# Fitting a nanobody to a bacterial RNA-binding protein

A methionine on one of the target's helices lies where two loops of the starting binder meet, with hydrophobic and charged side chains nearby. The target is an RNA-binding protein from Bacteroidota, possibly just one domain of it, and the binder is a nanobody. Every structure and outcome here is computed, and nothing is measured in the laboratory.

Target sequence: MRRNETRPIGEVIKECLDELNLSKTLKEKGLVSRWGEVLGKAVAVRTKQVYIKDRTLFVHMTSSVARNELLMMRQAILDKMNEIAGEKLIDSVVIR

Starting nanobody: QVQLVESGGGLVQPGGSLRLSCAASGFTFLTRVLGWFRQDPGKEREFVAALNWDDGSTAYADSVKGRFTISRDNAKNTLYLQMNNPKPEDTAVYYCARVKYIELRVRESDVAYWGQGTQVTVSS

Modelled complex:
């Protein structure tokens, strides 16, 4: 029986990464769960929901003042969250 | 507007003590991590100490551990740096800083707001 070894290494590696899609989803949930750890308690208690969809971090705030402060930091939040993840998991941040 | 105003700088003898103060004003929902940086002329700002207001945790640069103590007075909304046994190499402009994230190992790029700075000169 010929195994994955008869195929180009790059093709095999790519297929392995696709099979790890569940691992990516777990990484995204892990990153989201650290929102309050990163931004602090005052932001956390005023955050209604945080999730990742289509490489976008969505943040829903219960306070318009807190929302406005975070809007000024969108790029910094993007860079920090990807740094924490150890890879580029998200491409943009949406704060509502 | 968020403002940070340092005071308490000046001339101090080696082995003496000096306490820096940073009056914080203006409302923000961002992190409650504040700290001190210092800068020699022509150099980048160097981390000195940081404090998480919520849980009281602290971090210090190795060069100041055991000599400097960061603290706060919540009622006065004031951050302190107690400088004991200062050395000539502690001579610098000291800056109060408010940090973007809950991170006690603070880099200059992690600072959201800076104070104006206060000069500390250690000489005998």
């Amino acid at each position: 029986m010929r195994r994955n070894e008869t195929r180009p290494i790059g093709e095999v590696i790519k297929e392995c990464l696709d099979e790890l899609n569940l691992s990516k989803t777990l990484k995204e949930k892990g990153l989201v769960s650290r929102w309050g750890e990163v931004l602090g308690k005052a932001v956390a208690v005023r955050t209604k929901q945080v999730y990742i969809k289509d490489r976008t971090l969505f943040v829903h705030m219960t306070s318009s003042v807190a929302r406005n402060e975070l809007l000024m930091m969108r790029q910094a939040i993007l860079d920090k969250m990807n740094e924490i993840a150890g890879e580029k998991l998200i491409d943009s941040v949406v704060i509502r | 507007q968020v403002q940070l105003v340092e005071s308490g700088g000046g001339l101090v003898q080696p082995g003496g003590s000096l306490r820096l103060s940073c009056a914080a004003s203006g409302f923000t929902f961002l992190t409650r991590v504040l700290g001190w940086f210092r800068q020699d002329p022509g150099k980048e700002r160097e981390f000195v100490a940081a404090l998480n207001w919520d849980d009281g945790s602290t971090a210090y640069a190795d060069s100041v551990k055991g000599r400097f103590t960061i603290s706060r007075d919540n009622a006065k909304n004031t951050l302190y740096l107690q400088m004991n046994n200062p050395k000539p190499e502690d001579t610098a402009v000291y800056y109060c800083a408010r940090v973007k994230y809950i991170e006690l190992r603070v880099r200059e790029s992690d600072v959201a707001y800076w104070g104006q700075g206060t000069q500390v000169t250690v000489s005998s």

Numbering runs sequentially along each chain, without an antibody scheme.

That methionine, Met73, is touched by binder Leu30 in CDR1 and Lys100 in CDR3. Elsewhere in CDR1, Thr28 and the backbone of Phe29 hydrogen-bond to target Glu69, and Thr31 rests on target Leu39. In CDR3, Tyr101 and Ile102 lie along target Glu37 to Gly40, while Arg107 forms a salt bridge with target Glu83.

All changes are in the binder. Each mutant is made from and compared with the working design, the best so far, which is initially the starting nanobody.

## 1. F29E and I102K

Problem: What happens when F29E in CDR1 and I102K in CDR3 introduce charges?

Solution: The pair is predicted to impair binding severely. Phe29 normally lies against target Arg46, Val65 and Ala66, and Ile102 against Glu37 and Gly40. The mutant cannot be placed reliably. Losing nonpolar contact is a plausible cause, but either change could be responsible.

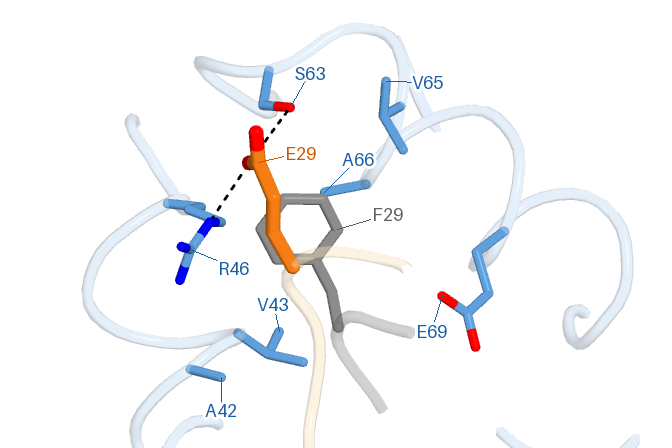
F29E near target Arg46, Val65, Ala66 and Glu69, with the old side chain gray, the new one orange and target residues blue. In every panel, a dashed line is a polar contact in that particular model; the description keeps to bonds found in a majority of the models.

## 2. D54E and Y101R

Problem: How does the binder fare with D54E in CDR2 and Y101R in CDR3?

Solution: These changes are expected to hurt badly. Asp54 has no lasting target contact, whereas Tyr101 touches target Val38, Leu39 and Lys80 and hydrogen-bonds to the Ala76 backbone. No dependable complex emerges. Arginine, charged and flexible, is the likelier culprit on this largely hydrophobic surface, though it is not tested alone.

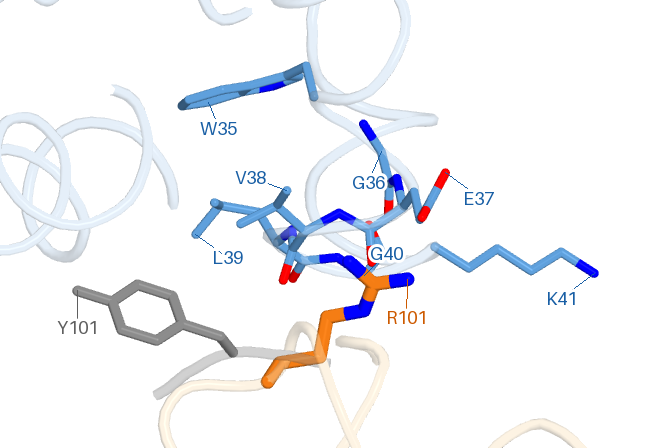
Y101R, overlaid on the earlier design's pose, near target Glu37, Val38, Leu39 and Gly40.

## 3. D110Y

Problem: What does D110Y, exchanging a CDR3 acid for an aromatic ring, do by itself?

Solution: It is predicted to impair binding. Asp110 has no consistent hold on the target, and the mutant's placement is uncertain, so contacts do not explain the loss. The starting nanobody remains the working design.

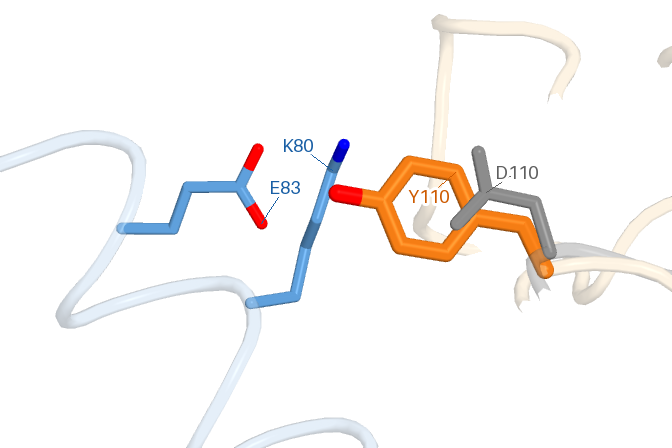
D110Y, overlaid on the earlier design's pose, beside target Lys80 and Glu83.

## 4. I102N and D110Y

Problem: What if D110Y is accompanied by I102N, also in CDR3?

Solution: This combination is expected to help, and it becomes the working design. Asn102 keeps isoleucine's backbone-to-backbone hydrogen bond with target Val38, adds one to the Glu37 backbone, and lies against Leu39 and Gly40. Tyr110 hydrogen-bonds to target Lys80 and Glu83. Meanwhile, binder Tyr101 leaves Val38, and Arg107 loses both its salt bridge and its unfavorable closeness to Lys80.

Only I102N separates this mutant from the previous one, so asparagine makes the difference when Tyr110 is present. Its amide probably suits the target's exposed backbone.

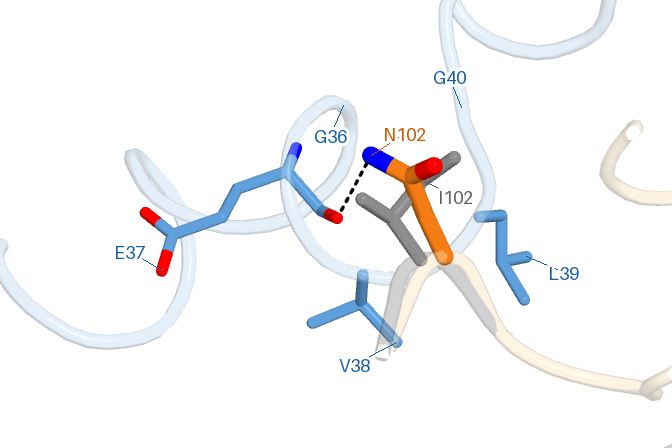
I102N beside target Glu37, Val38, Leu39 and Gly40.

## 5. N102L

Problem: How does N102L, a return to a hydrophobic side chain, compare?

Solution: Leucine is predicted to impair binding. The backbone bond to target Val38 survives, but the bond to Glu37, which leucine's side chain cannot make, disappears along with the contacts to Leu39 and Gly40. Binder Thr31 also leaves Leu39, and Leu30 loses a backbone bond to target Glu69. Asn102 stays.

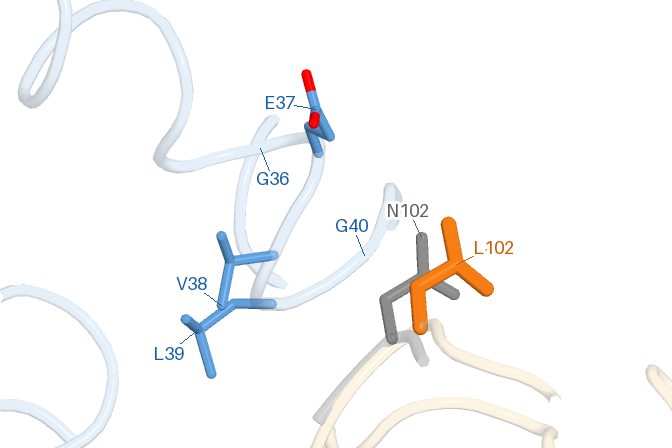
N102L beside target Glu37, Val38, Leu39 and Gly40.

## 6. F29E and N102L

Problem: What follows when F29E joins N102L?

Solution: The mutant is expected to hurt binding greatly, and the model finds no trustworthy arrangement for it. N102L alone costs less and still gives a defined complex, which implicates F29E in the extra damage. Although glutamate might pair with target Arg46, it removes the ring covering Val65 and Ala66 and brings a negative charge toward Glu69.

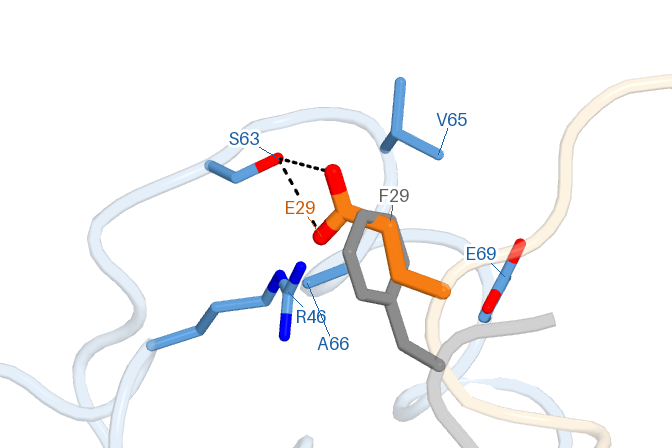
F29E near target Arg46, Val65, Ala66 and Glu69.

## 7. T31G and E103L

Problem: What is the effect of T31G in CDR1 with E103L in CDR3?

Solution: Predicted binding is heavily impaired. In the working design, Thr31 touches target Leu39, while Glu103 only grazes Lys80. Glycine removes a side chain and may loosen CDR1, and leucine removes a charge. With no reliable structure for the mutant, neither effect can be singled out.

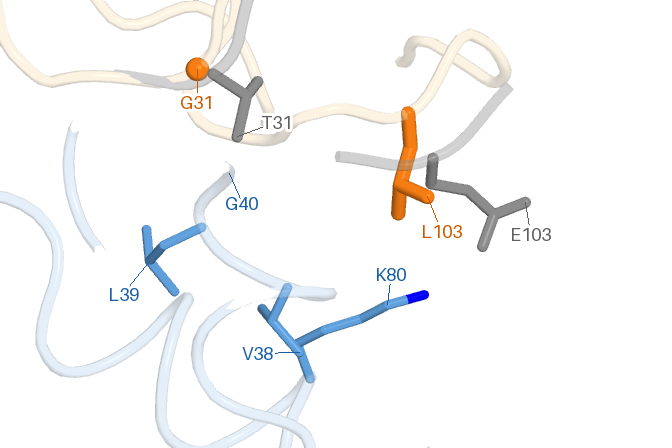
E103L and T31G with target Val38, Leu39, Gly40 and Lys80.

## 8. T28R and Y101N

Problem: How do T28R in CDR1 and Y101N in CDR3 work together?

Solution: They are expected to hurt considerably. Thr28 normally hydrogen-bonds to target Glu69, and Tyr101 lies against Ala76 and Lys80. Arginine could in principle pair with Glu69, but no convincing complex forms. Asparagine may be too small and polar to replace the ring, though both changes remain suspect.

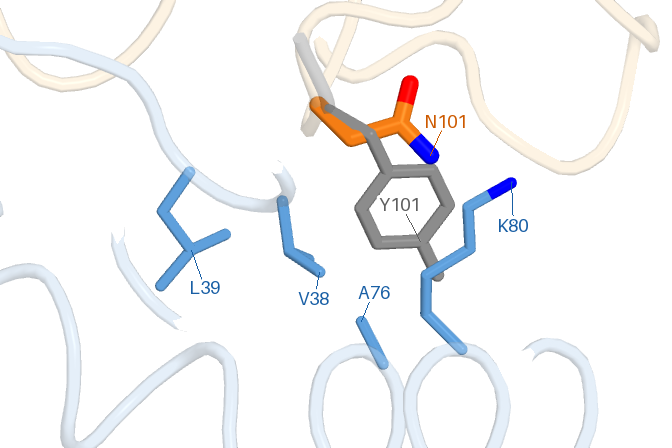
Y101N, overlaid on the earlier design's pose, near target Val38, Leu39, Ala76 and Lys80.

## 9. Y101W and V106P

Problem: What comes of Y101W and V106P, both in CDR3?

Solution: The pair is predicted to improve binding, and both changes enter the working design. Trp101 gives up tyrosine's hydrogen bond to the target Ala76 backbone but extends its contacts from Ala76 and Lys80 to Val38, Leu39, Met73 and Ile77. Binder Leu30 loses its backbone bond to Glu69.

Fuller coverage of this hydrophobic pocket plausibly explains the gain. However, Pro106, which like valine has no lasting target contact, could contribute by stiffening the loop.

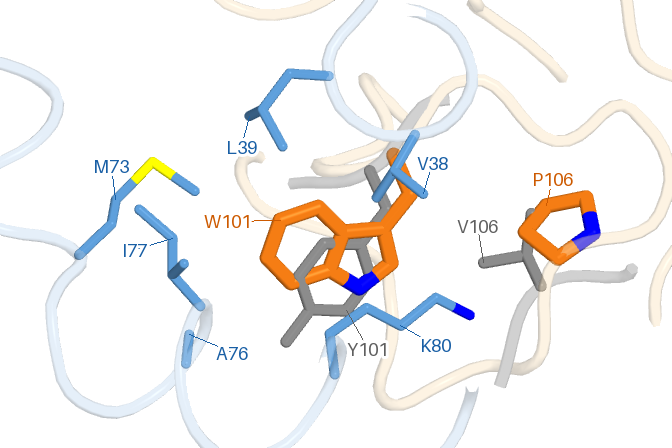
Y101W and V106P with target Val38, Leu39, Met73, Ala76, Ile77 and Lys80.

## 10. W101G

Problem: What happens when W101G removes this side chain?

Solution: This is expected to hurt severely. Glycine offers no side chain to the pocket around target Leu39, Met73 and Ile77, and the binder no longer settles in a credible position. Because the change is made alone, it supports position 101 as an anchor.

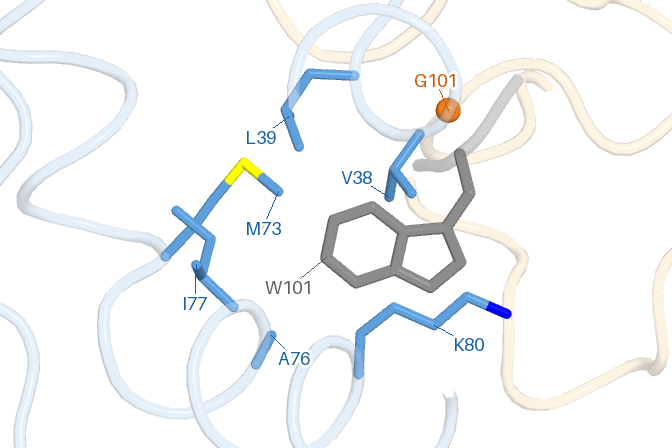
W101G, overlaid on the earlier design's pose, near target Val38, Leu39, Met73 and Ile77.

## 11. E103L and Y110E

Problem: What if E103L and Y110E move an acidic group along CDR3?

Solution: Predicted binding is essentially unchanged, so the working design stays. Glu103 by now forms a salt bridge with target Lys80, which leucine only brushes. Glu110 takes over that bridge, replacing tyrosine's hydrogen bonds, but sits near the like-charged Glu83. Binder Leu30 gains contact with target Glu69 and Leu70, while Trp101 leaves Val38.

Gains and losses appear to cancel. Leu103 is tolerated here, which shifts suspicion toward T31G in mutant 7.

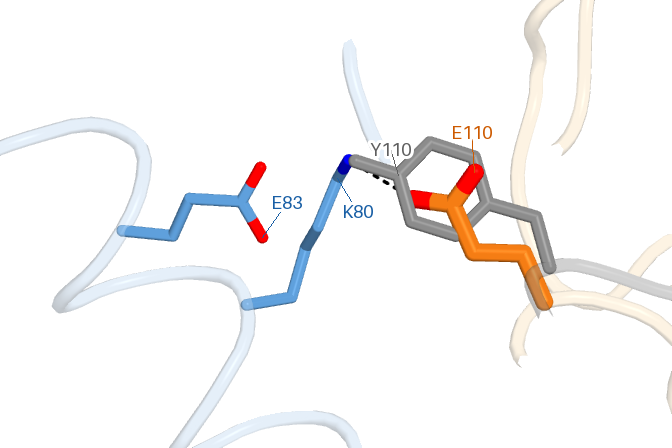
Y110E beside target Lys80 and Glu83.

## 12. F29Y and Y110F

Problem: Does it matter if F29Y adds a hydroxyl in CDR1 while Y110F removes one in CDR3?

Solution: The exchange is expected to make little difference and is not kept. Tyr29 preserves the contacts with target Arg46, Val65 and Ala66 and the backbone bond to Glu69. Phe110 loses the hydrogen bonds to Lys80 and Glu83 and only skims them. Those bonds seem dispensable here, unless Tyr29 compensates.

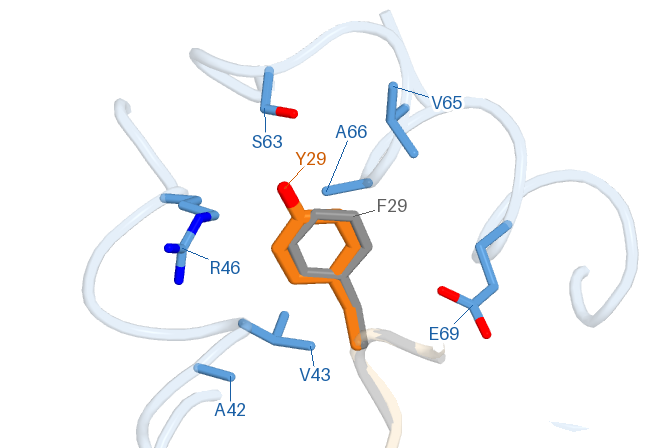
F29Y near target Arg46, Val65, Ala66 and Glu69.

## 13. W101F

Problem: How does the smaller aromatic ring of W101F perform?

Solution: It is predicted to improve binding greatly, and Phe101 joins the working design. Phenylalanine touches the same target residues as tryptophan: Val38, Leu39, Met73, Ala76, Ile77 and Lys80. Binder Asn102 actually loses contact with Gly40, and Tyr110 its hydrogen bond to Lys80, so the contacts alone do not explain the gain. A compact ring with no polar group may fit the pocket more comfortably than tryptophan or tyrosine.

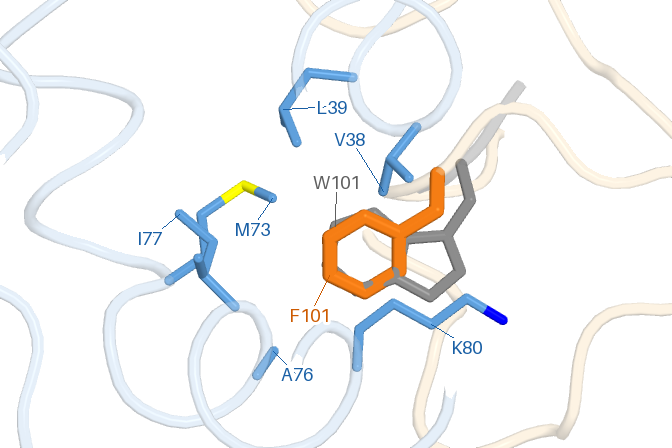
W101F among target Val38, Leu39, Met73, Ala76, Ile77 and Lys80.

## 14. K100S and Y110L

Problem: What do K100S and Y110L do to CDR3's grip?

Solution: Together they are expected to hurt a great deal. Lys100 normally lies against target Met73 and Ala76, while Tyr110 covers Ala76 and Lys80 and hydrogen-bonds to Glu83. The mutant's position is unresolved. Serine lacks lysine's long carbon chain and leucine cannot reproduce tyrosine's hydrogen bond, but their effects cannot be separated.

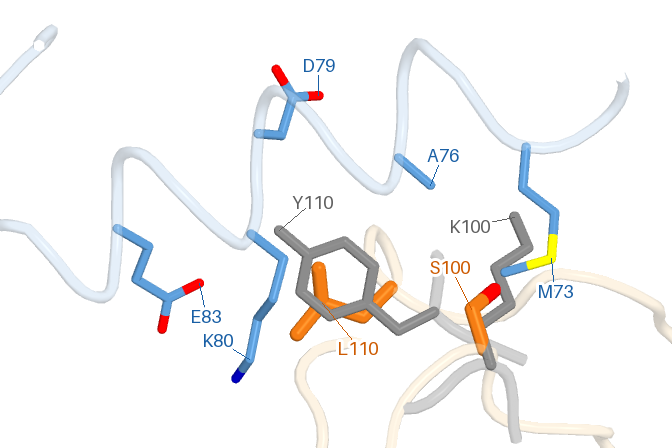
Y110L and K100S with target Met73, Ala76, Asp79, Lys80 and Glu83.

## 15. T28K and F101E

Problem: Can T28K in CDR1 and F101E in CDR3 make use of the target's charges?

Solution: A large impairment of binding is predicted. Target Glu69 neighbors binder position 28 and Lys80 neighbors position 101, yet no reliable complex results. Putting a carboxylate among Val38, Leu39, Met73 and Ile77 probably costs more than a salt bridge could repay. Replacing Thr28, which hydrogen-bonds to Glu69, may also contribute.

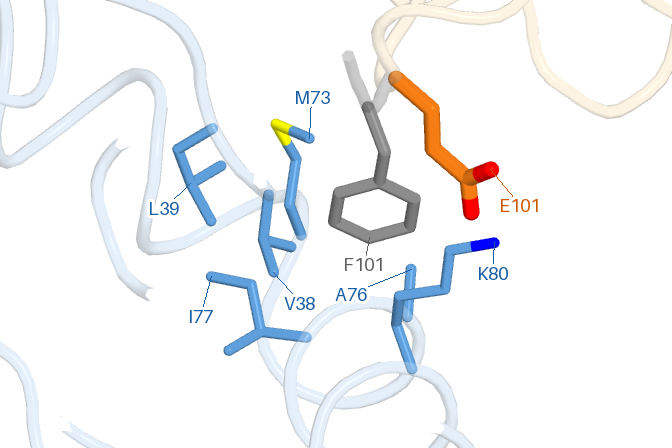
F101E among target Val38, Leu39, Met73, Ile77 and Lys80.

## 16. L30W and F101M

Problem: What results from the hydrophobic substitutions L30W in CDR1 and F101M in CDR3?

Solution: They are expected to hurt substantially. Both original side chains touch target Met73, and the mutant cannot be positioned with confidence. Tryptophan may crowd this area, or flexible methionine may fill the pocket less well than a ring.

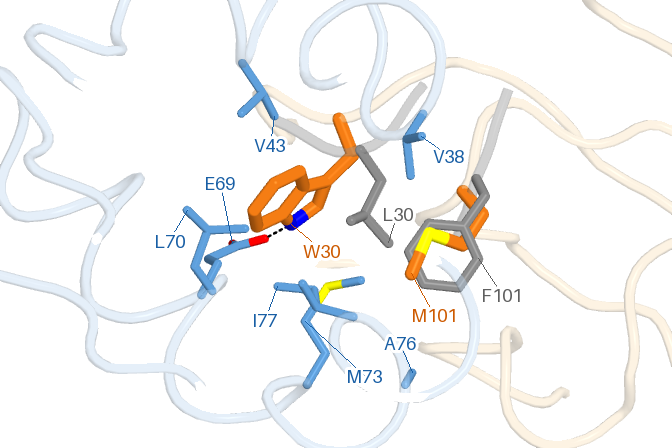
F101M and L30W with target Val38, Glu69, Leu70, Met73 and Ile77.

## 17. L30W and Y110I

Problem: How does L30W behave when paired instead with Y110I in CDR3?

Solution: This mutant is predicted to impair binding sharply. Trp30 keeps contact with target Met73 and adds contact and a hydrogen bond with Glu69, but binder Phe29 loses its own backbone bond there. Ile110 has none of tyrosine's hold on Ala76, Lys80 and Glu83, while binder Asn102 regains Gly40. Either a disturbed CDR1 or the lost tyrosine contacts could outweigh the additions.

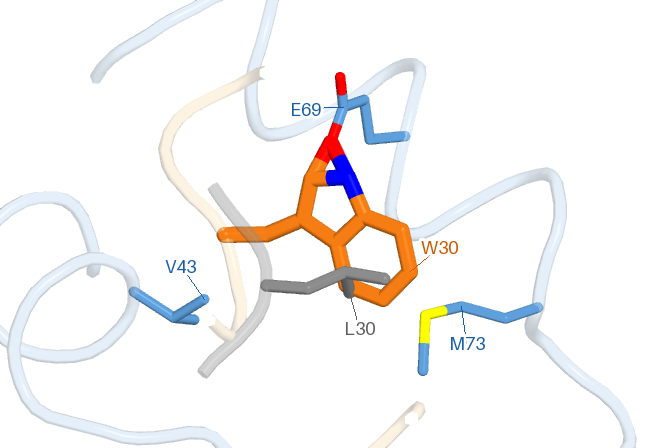
L30W beside target Val43, Glu69 and Met73.

## 18. N102S and Y113H

Problem: What is the outcome of N102S and Y113H in CDR3?

Solution: The changes are expected to hurt markedly. Ser102 keeps the backbone bond to target Val38 and touches Leu39, but loses the bond to Glu37, perhaps because it is too short. His113 loses tyrosine's faint contact with Glu69.

CDR1 also rearranges: Leu30 and Thr31 gain contacts, but Thr28 lets go of target Glu69, and Phe29 leaves Arg46 and Val65. Neither change is isolated, although the lost Glu37 bond echoes N102L.

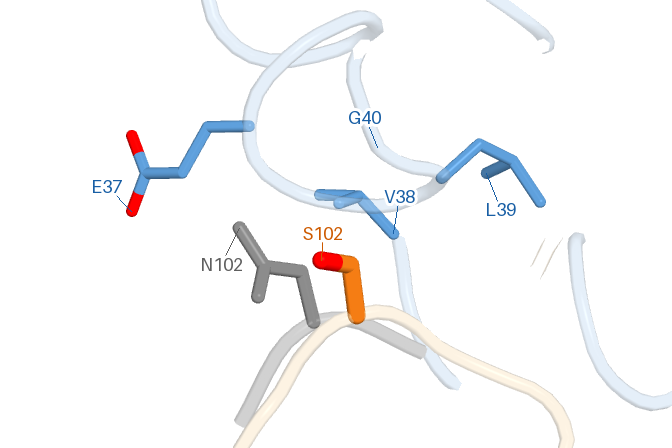
N102S beside target Glu37, Val38, Leu39 and Gly40.

## 19. L30Y

Problem: What does L30Y in CDR1 do alone?

Solution: Tyrosine is predicted to impair binding strongly. It still touches target Met73, and binder Thr31 regains Leu39, but Lys100 loses Ala76. These modest shifts do not account for so large a loss. Taken with the two Trp30 mutants, the result suggests that a bulky ring fits poorly here.

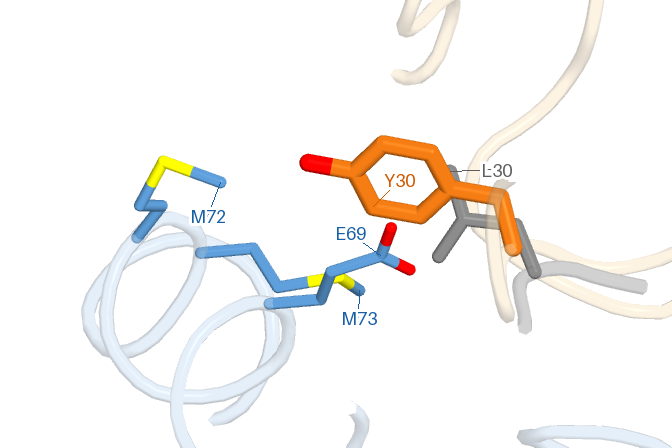
L30Y beside target Glu69, Met72 and Met73.

## The resulting design

The best design overall is mutant 13, carrying Y101F, I102N, V106P and D110Y relative to the start. Its interface is modelled with confidence, and its predicted binding is greatly improved.

Final nanobody: QVQLVESGGGLVQPGGSLRLSCAASGFTFLTRVLGWFRQDPGKEREFVAALNWDDGSTAYADSVKGRFTISRDNAKNTLYLQMNNPKPEDTAVYYCARVKFNELRPRESYVAYWGQGTQVTVSS

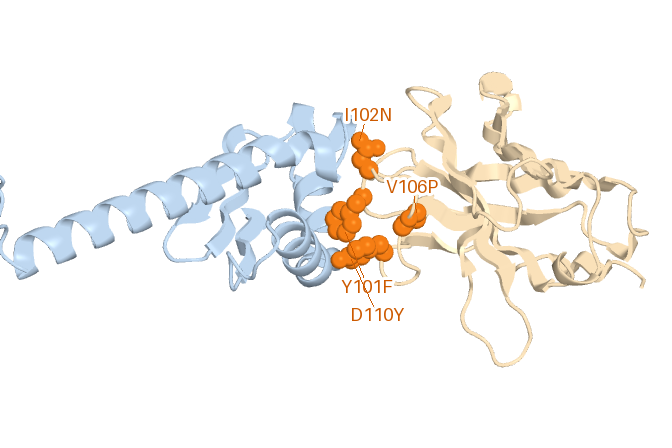
The whole final complex, with the target pale blue, the binder pale orange and side chains that differ from the start shown as orange spheres.

## What this target wants

The predictions favor an aromatic anchor at binder position 101, preferably phenylalanine, in the pocket formed by target Val38, Leu39, Met73, Ala76, Ile77 and Lys80. Beside it, they favor Asn102, which hydrogen-bonds to the target backbone at Glu37 and Val38.

In CDR1, they favor phenylalanine or tyrosine at position 29 against target Arg46, Val65 and Ala66, and leucine at position 30 against Met73. Binder Thr28, bonded to Glu69, and Lys100, lying on Met73 and Ala76, are sensible to keep, as is Thr31, though none is tested alone.

The target's charged edge appears more accommodating. Binder Glu103 pairs with Lys80, and Arg107 and Tyr110 engage Glu83. Tyr110 is favorable only in context, and phenylalanine or glutamate is tolerated there in the pairs tried, whereas the leucine and isoleucine mutants fare badly.

Above all, the predictions argue against glutamate at position 29, bulky rings at 30, hydrophobic replacements for Asn102, and tiny or charged side chains at 101.